Antibody variants against a DUF995 domain-containing protein

Target, a DUF995 domain-containing protein: MLTRLPPLLRTLPLCLALAASPAAATGEAYSARDIERQIIGKRIYLAAPLGGEFPLNYRRSGVVDGSGEALGLGRFIQPTDTGKWWIRGNRLCQQFTTWYKGAPMCFELYRTGERTLKWIRDNGQTGTARIGGEI

Starting antibody Fv, with heavy (HC) and light (LC) chains each numbered sequentially: VH: QVQLVQSGAEVKKPGSSVKVSCKASGGTFIMYTIHWVRQAPGQGLEWMGIIVLLFLSTYYNQRFKGRVTITADESTSTAYMELSSLRSEDTAVYYCARSPLTKDSSFEFDVWGQGTLVTVSS VL: DIVMTQTPLSLSVTPGQPASISCRSSQSLVYRGGRIFLHWYLQKPGQSPQLLIYEASNRFSGVPDRFSGSGSGTDFTLKISRVEAEDVGVYYCMQSLRRPYTFGQGTKLEIK

A model of the two together, with the target as the first chain:
């Protein structure tokens, strides 16, 4: 059984509050507003496990489309798909027509740099992504 | 150390189905595609289809006319191939084989399972 | 479907002598950017196939340098500079440019 250290230092009141700078901190969780402002309308490059990236376009219409062409997917199967996205709480959700057998999936997103993030899927899988330009 | 280990031989009656498993060891399962290739006795190799594990997306050789279903279970690192409406001409050794999902190298079938003999007889 | 045609279908070779196997595809296997989606496999007696050559000319890890691949467009060749007893088996070419993937008929290599 761990016991807590005893409290307490008296501190002088701080008279000045500084306005927070725009967030650039590594590892900060995305809010719903952060997703809307920073992901929606952008091309997001998902990192593939064996290297390389593939784009997902999160359109303001609610459509997401993606292409595995950069991974050579067209050698195997149809390399593109479309679907829908939505925001639920602080999670980005999506459902493709055929990818993942059409299963809906939701992600928590964490900022890791100015244009990089970590995602955690509702099944516990994790990965990284790069934020690209406007679409 | 990287291996694909398949389920054992099966004897089946015409009209039934068979499901062959292919368990991957060593490495990250979803980093690969899994293909199924069969070989009838004394014959060559015939590609049956693929599962892209990253997306669970499948494509089947149309010669099998929808009789092939390929699935996977990530938690056990196992792919499955089911062939339905079996006929005597489906008697073959069934192999699983892997390819990496990458644009930088196009190794195809760099690791093969040991094969599973499926015999279809009355 | 891309048809893959191997010649010869059977080959008897004296140990130490060279061997050459030809593979012809019904369509060019050269992709944009010059990559070639043609591969060679050996199936030794009683074994699963094993990768020998990928992208027409690259030896896979662990493959002896007596094996070489070459070719362009629709015509490809596998050469063994000095056949050894362990080289017996059936050789297959395979294309991975278009679905369905297709194999040649196989070339059985035997020692005289």
């Amino acid at each position: 059984m761990l016991t807590r250290l005893p409290p307490l230092l008296r501190t002088l009141p701080l008279c000045l509050a500084l306005a927070a700078s725009p967030a650039a901190a590594t590892g900060e969780a995305y809010s719903a507003r952060d997703i809307e402002r920073q992901i929606i309308g952008k091309r997001i490059y998902l990192a593939a496990p064996l290297g390389g990236e593939f784009p997902l376009n999160y359109r303001r219409s609610g459509v997401v489309d993606g292409s595995g062409e950069a991974l050579g997917l067209g050698r195997f199967i149809q390399p593109t798909d479309t679907g829908k996205w939505w925001i639920r709480g602080n999670r980005l959700c999506q459902q493709f027509t055929t990818w993942y057998k059409g299963a809906p999936m939701c992600f928590e997103l964490y900022r890791t740099g100015e244009r990089t993030l970590k995602w955690i899927r509702d099944n516990g899988q994790t990965g990284t992504a790069r934020i690209g330009g406007e679409i | 150390q990287v291996q694909l280990v398949q389920s054992g031989a099966e004897v089946k009656k015409p009209g039934s189905s068979v499901k062959v498993s292919c368990k991957a060891s060593g490495g990250t399962f979803i980093m690969y595609t899994i293909h199924w290739v069969r070989q009838a006795p004394g014959q060559g190799l015939e590609w049956m289809g693929i599962i892209v594990l990253l997306f669970l997306s499948t494509y089947y050789n149309q010669r099998f006319k929808g009789r092939v279903t390929i699935t996977a279970d990530e938690s056990t690192s196992t792919a499955y191939m089911e062939l339905s409406s079996l006929r005597s001409e489906d008697t073959a050794v069934y192999y699983c084989a892997r390819s990496p999902l990458t644009k930088d190298s196009s190794f195809e079938f760099d690791v093969w399972g040991q094969g599973t003999l499926v015999t279809v007889s009355s | 479907d891309i048809v893959m045609t191997q010649t010869p279908l059977s080959l008897s070779v004296t140990p130490g002598q060279p061997a050459s196997i030809s593979c012809r595809s019904s369509q060019s296997l050269v992709y944009r950017g010059g990559r070639i989606f043609l591969h060679w496999y050996l199936q030794k007696p009683g074994q699963s196939p094993q990768l020998l050559i990928y992208e027409a000319s690259n030896r896979f890890s662990g493959v002896p340098d007596r094996f070489s691949g070459s070719g362009s467009g629709t015509d490809f060749t596998l050469k063994i500079s000095r056949v050894e007893a362990e080289d017996v088996g059936v050789y297959y070419c395979m294309q991975s440019l278009r679905r369905p993937y297709t194999f040649g008929q196989g070339t059985k290599l035997e020692i005289k």

All structures and binding changes described here are computational predictions, and none has been confirmed by measurement.

Round 1. Q: What does HC F55L, in CDR-H2, do to the starting design? A: The variant is expected to be a stronger binder and becomes the running best. HC Phe55 rests against target Phe54, Leu73, Trp99 and Tyr100. Leucine gives up Leu73 but keeps the aromatic neighbours and a backbone-to-backbone hydrogen bond with Tyr100. No added contact explains the gain, though a smaller, more flexible side chain may sit more easily among these rings.

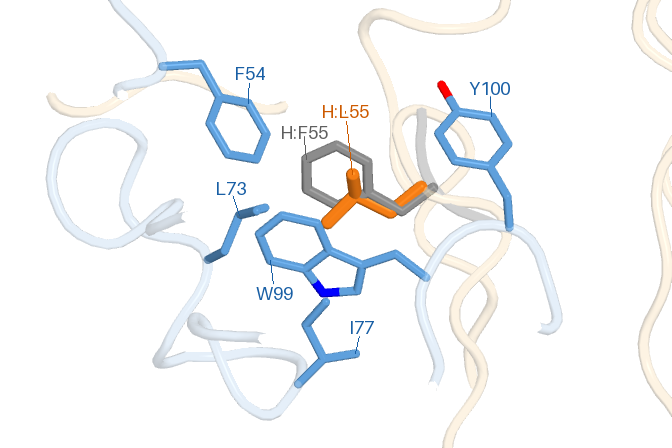
HC F55L near target Phe54, Leu73, Trp99 and Tyr100, with the old side chain gray, the new one orange and target residues blue. Throughout, dashed lines are the polar contacts of just the one model drawn; the description keeps to bonds found in a majority of the models.

Round 2. Q: How does HC S57F, in the same loop, fare? A: It is expected to be a weaker binder than the running best, so serine stays. Serine touches target Ile77, and phenylalanine reaches Phe76 as well. However, the pose shifts: HC Val52 trades target Ile77 for Phe76, HC Leu55 trades target Phe54 for Leu73, and HC Glu74 loses its hydrogen bond to target Gln125. The ring seems to fit only by displacing its neighbours.

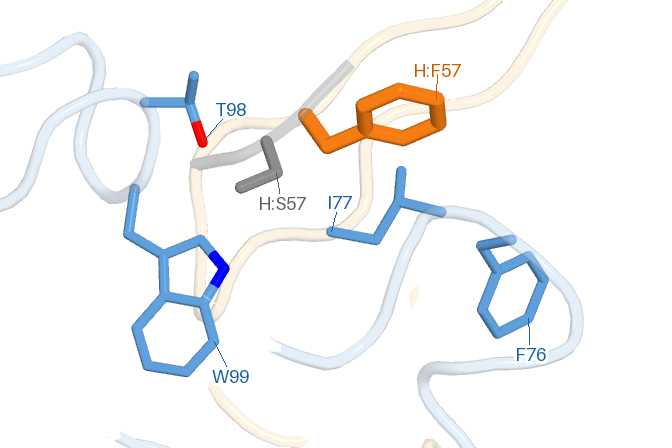
HC S57F beside target Phe76, Ile77, Thr98 and Trp99.

Round 3. Q: What follows from LC R99Y, in CDR-L3? A: A weaker binder is expected, and the swap is dropped. Arginine lies against target Phe76 and Ile77 and hydrogen-bonds to the Phe76 backbone, whereas tyrosine only grazes Phe76. Contacts form elsewhere with target Leu71 and Arg75, but HC Ile50, Val52 and Leu54 each lose packing. A rigid ring probably cannot reproduce arginine's flexible reach to the backbone.

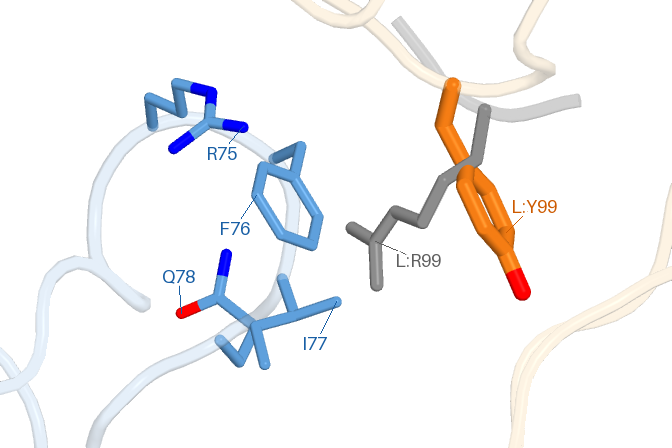
LC R99Y with target Arg75, Phe76, Ile77 and Gln78.

Round 4. Q: What happens with HC L55Y, back in CDR-H2? A: This is expected to be a far weaker binder, so leucine remains. Leucine nestles against target Phe54, Trp99 and Tyr100, but the tyrosine variant cannot be placed reliably, leaving its contacts unknown. The order of leucine, then phenylalanine, then tyrosine suggests a snug hydrophobic site with little room for a ring and less for an added hydroxyl.

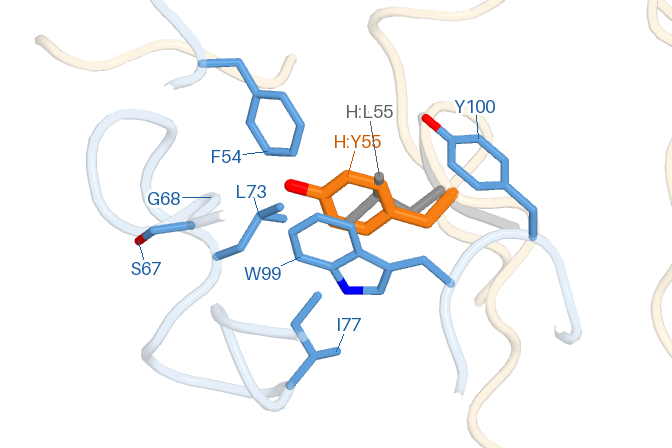
HC L55Y among target Phe54, Leu73, Ile77, Trp99 and Tyr100.

Round 5. Q: Where does the CDR-H2 swap HC S57Y rank? A: It is expected to be a weaker binder and is set aside. Tyrosine keeps serine's contact with target Ile77, adds packing against Phe76 and hydrogen-bonds to that residue's backbone. Yet HC Val52 and Leu55 change partners as in round 2, and LC Arg99 loses target Ile77. Both aromatic swaps here appear to cost more in surrounding fit than they add locally.

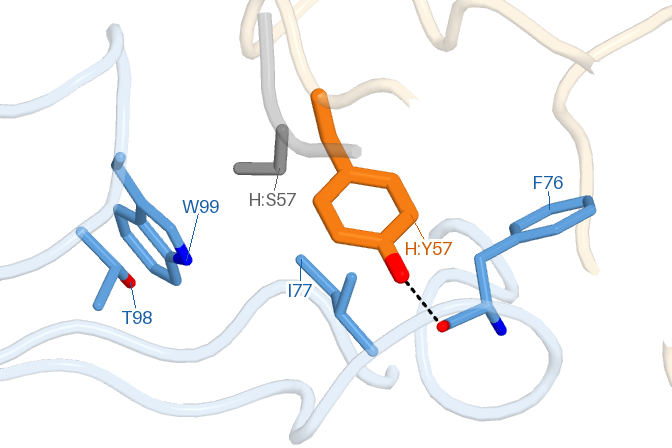
HC S57Y beside target Phe76, Ile77, Thr98 and Trp99.

Round 6. Q: What is the effect of HC M31W, in CDR-H1? A: The result is expected to be a far stronger binder and takes over as the running best. Methionine touches target Pro49 and Leu50, while tryptophan spans Ala47, Ala48 and Pro49. These small residues plausibly offer a shallow nonpolar surface that a broad indole covers well. Elsewhere, HC Tyr32 meets target Leu50, HC Val52 gains target Phe76, HC Glu74 moves its hydrogen bond from target Gln125 to Tyr100, and LC Arg99 leaves target Ile77.

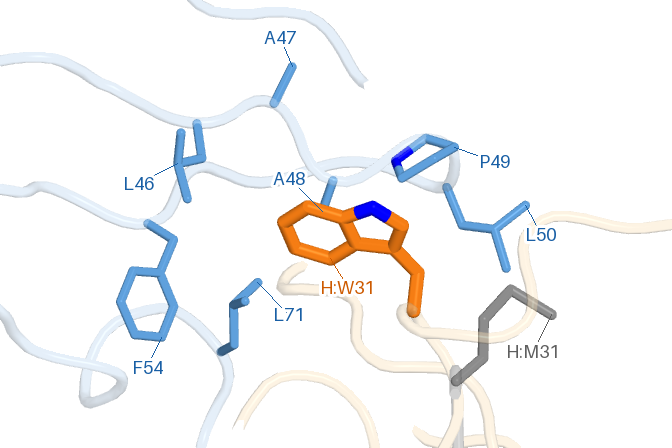
HC M31W with target Ala47, Ala48, Pro49 and Leu50.

Round 7. Q: How does HC L54W, in CDR-H2, compare? A: A far weaker binder is expected, so the running best stands. HC Leu54 leans on target Phe54. Tryptophan keeps that contact and extends to target Leu46 and Trp119, while framework residue HC Glu74 loses its hydrogen bond to target Tyr100. The contacts alone hardly explain so large a drop, but the bulky ring may crowd these strand residues.

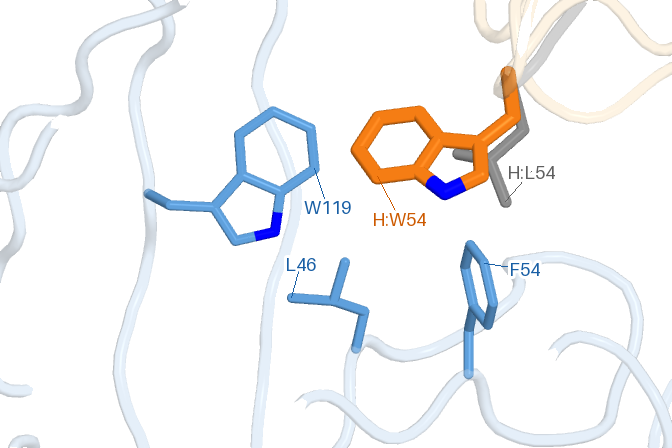
HC L54W near target Leu46, Phe54 and Trp119.

Round 8. Q: What comes of LC Y101I, in CDR-L3? A: This variant is expected to be a stronger binder and is carried forward as the running best. Before the swap, tyrosine only brushes target Arg75 and Phe76, whereas isoleucine settles against Phe76. HC Trp47 also reaches that ring, and HC Asp104 and Ser105 gain backbone hydrogen bonds with target Ala70 and Leu71, respectively. Meanwhile HC Thr33 and Val52 leave target Phe76, and HC Tyr32 leaves target Leu50. The compact side chain may seat Phe76 better and let CDR-H3 draw closer.

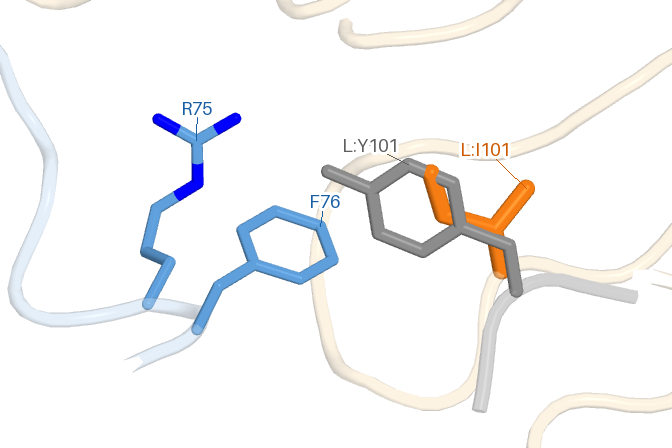
LC Y101I beside target Arg75 and Phe76.

Round 9. Q: What does HC D104W do in CDR-H3? A: It is expected to be about as strong a binder as the running best, and aspartate stays. Both residues make the backbone-to-backbone hydrogen bond with target Ala70, a bond that needs no particular side chain. Tryptophan also touches that alanine, apparently to little benefit.

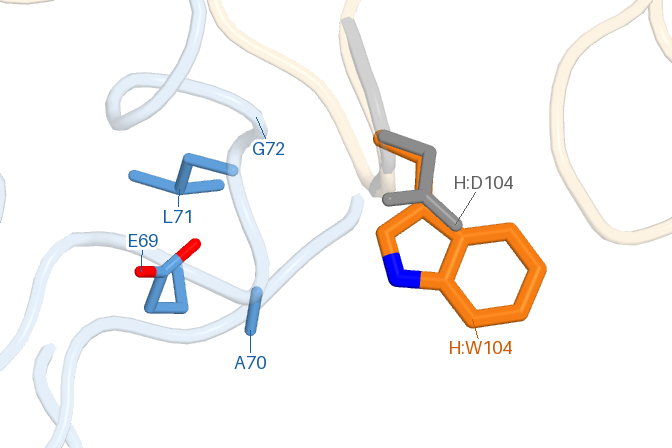
HC D104W with target Glu69, Ala70, Leu71 and Gly72.

Round 10. Q: What about HC L56M, in CDR-H2? A: Predicted binding is essentially unchanged, so leucine is retained. Leucine and methionine both lie against target Tyr100. They are similar in size and both nonpolar, which probably makes them interchangeable against this ring.

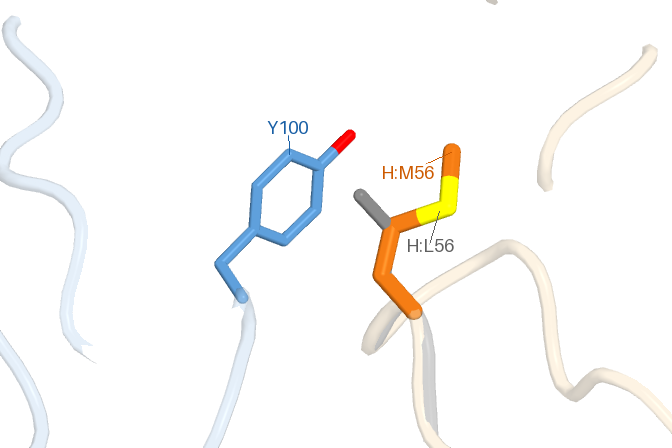
HC L56M next to target Tyr100.

Round 11. Q: How does HC I30R, in CDR-H1, turn out? A: A comparable binder is expected, and the swap is not kept. Isoleucine contacts target Gln125, while arginine lies against Trp119 and hydrogen-bonds to the Thr126 backbone. Hydrogen bonds from HC Glu74 to target Asn123 and from HC Lys103 to target Gly51 disappear, so gains and losses may cancel.

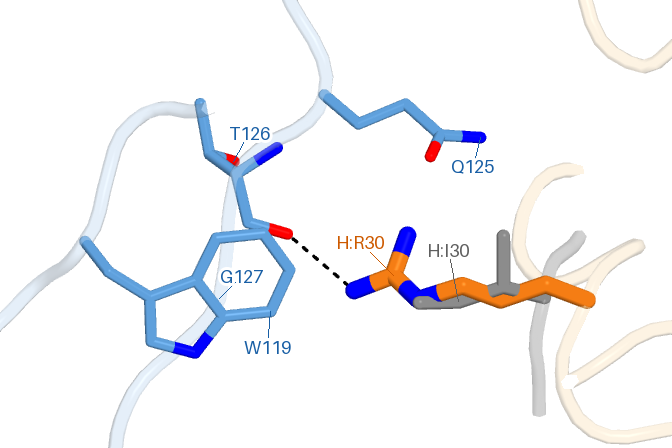
HC I30R near target Trp119, Gln125, Thr126 and Gly127.

Round 12. Q: Where does HC T102H, in CDR-H3, leave the design? A: It is expected to be a similar binder, so threonine remains. Either side chain touches target Leu50, and histidine finds no new partner. This loop contact seems to tolerate different shapes.

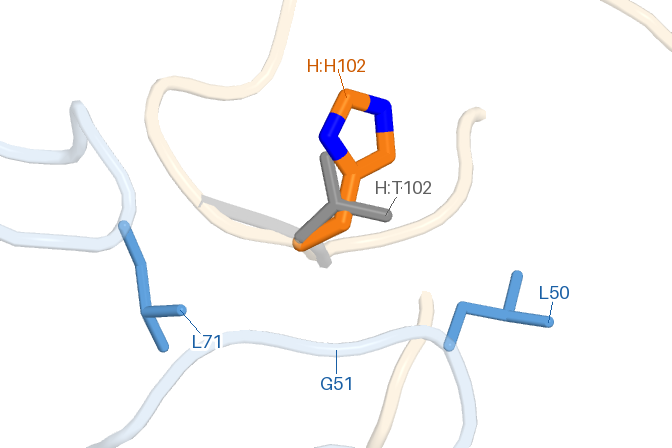
HC T102H with target Leu50, Gly51 and Leu71.

Round 13. Q: What results from HC L53F, in CDR-H2? A: Expected binding stays level, and the running best keeps leucine. Both residues merely skim target Tyr100, so the ring probably has little surface to bury. Elsewhere, HC Leu101 gains target Leu73, and HC Glu74 loses its hydrogen bond to target Asn123.

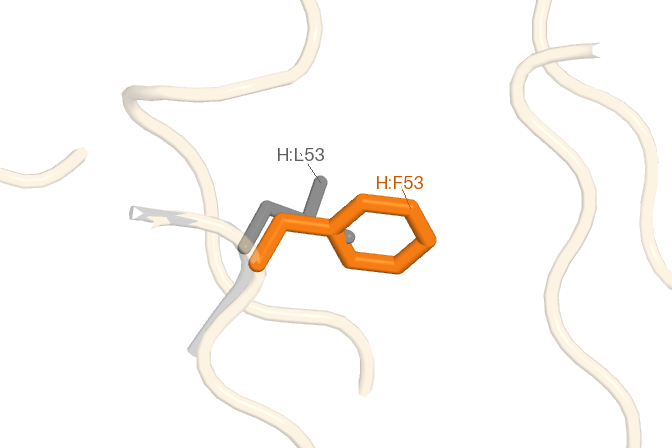
HC L53F, with no target residue near enough to be drawn.

Round 14. Q: How does the CDR-H3 swap HC F107M fare? A: The variant is expected to bind about equally well and is not adopted. Phenylalanine contacts target Gly72, Leu73, Arg75 and Phe76, while methionine retains only Phe76. HC Trp47 loses target Phe76 and HC Leu54 loses its backbone hydrogen bond to target Tyr100, but LC Arg32 gains a bond to the target Glu69 backbone. These contacts do not readily explain the even outcome.

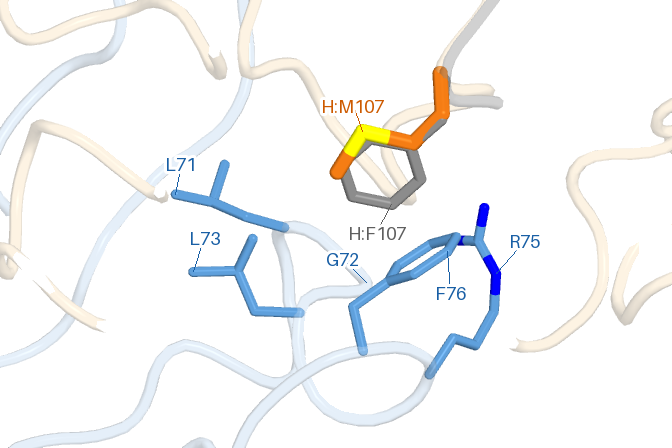
HC F107M among target Gly72, Leu73, Arg75 and Phe76.

Round 15. Q: What is the effect of LC Y31G, in CDR-L1? A: A binder of much the same strength is expected, and tyrosine stays. Its ring rests against target Arg75, whereas glycine makes no lasting target contact. That packing appears dispensable, perhaps because other binder residues also hold Arg75.

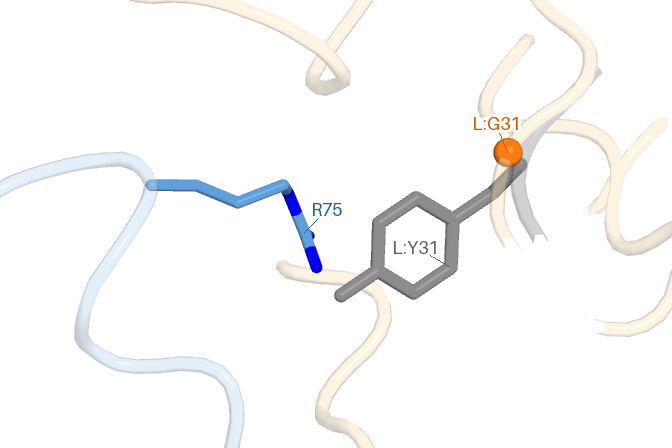
LC Y31G beside target Arg75.

The overall best design comes from round 8, combines HC F55L, HC M31W and LC Y101I, and is expected to be a far stronger binder than the start, with a confidently modelled interface.

Its sequence: VH: QVQLVQSGAEVKKPGSSVKVSCKASGGTFIWYTIHWVRQAPGQGLEWMGIIVLLLLSTYYNQRFKGRVTITADESTSTAYMELSSLRSEDTAVYYCARSPLTKDSSFEFDVWGQGTLVTVSS VL: DIVMTQTPLSLSVTPGQPASISCRSSQSLVYRGGRIFLHWYLQKPGQSPQLLIYEASNRFSGVPDRFSGSGSGTDFTLKISRVEAEDVGVYYCMQSLRRPITFGQGTKLEIK

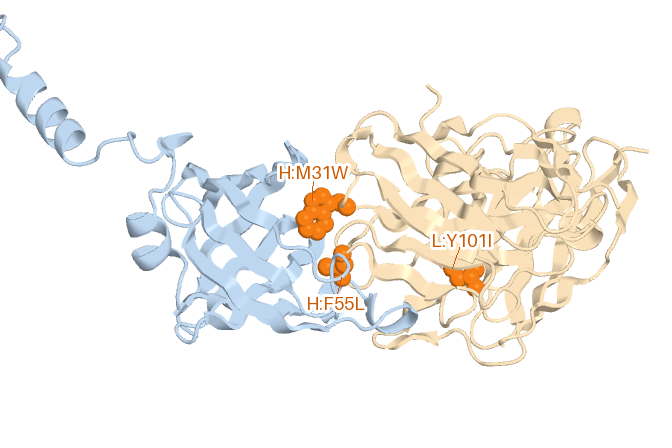
The whole final complex, with the target pale blue, the binder pale orange and side chains that differ from the start as orange spheres.

The predictions favor a binder that matches side-chain size to each of this target's hydrophobic patches. Target Ala47 to Pro49 suits a broad tryptophan at HC 31. The aromatic cluster of target Phe54, Trp99 and Tyr100 suits leucines at HC 54 and 55, with leucine or methionine at HC 56. Target Phe76 and Ile77 suit a compact isoleucine at LC 101, a small serine at HC 57 and an arginine at LC 99 that reaches the backbone, supported by HC Trp47, Ile50 and Val52.

Polar contacts surround this packing in the model. The CDR-H3 backbone bonds to target Gly51, Ala70 and Leu71, the CDR-L3 backbone holds target Arg75, and HC Glu74 forms a salt bridge with target Arg121.

The predictions disfavor aromatic rings at HC 54, 55 and 57 and tyrosine at LC 99 and 101, even where a ring adds contacts. They are largely indifferent to the swaps tried at HC 30, 53, 56, 102, 104 and 107 and at LC 31.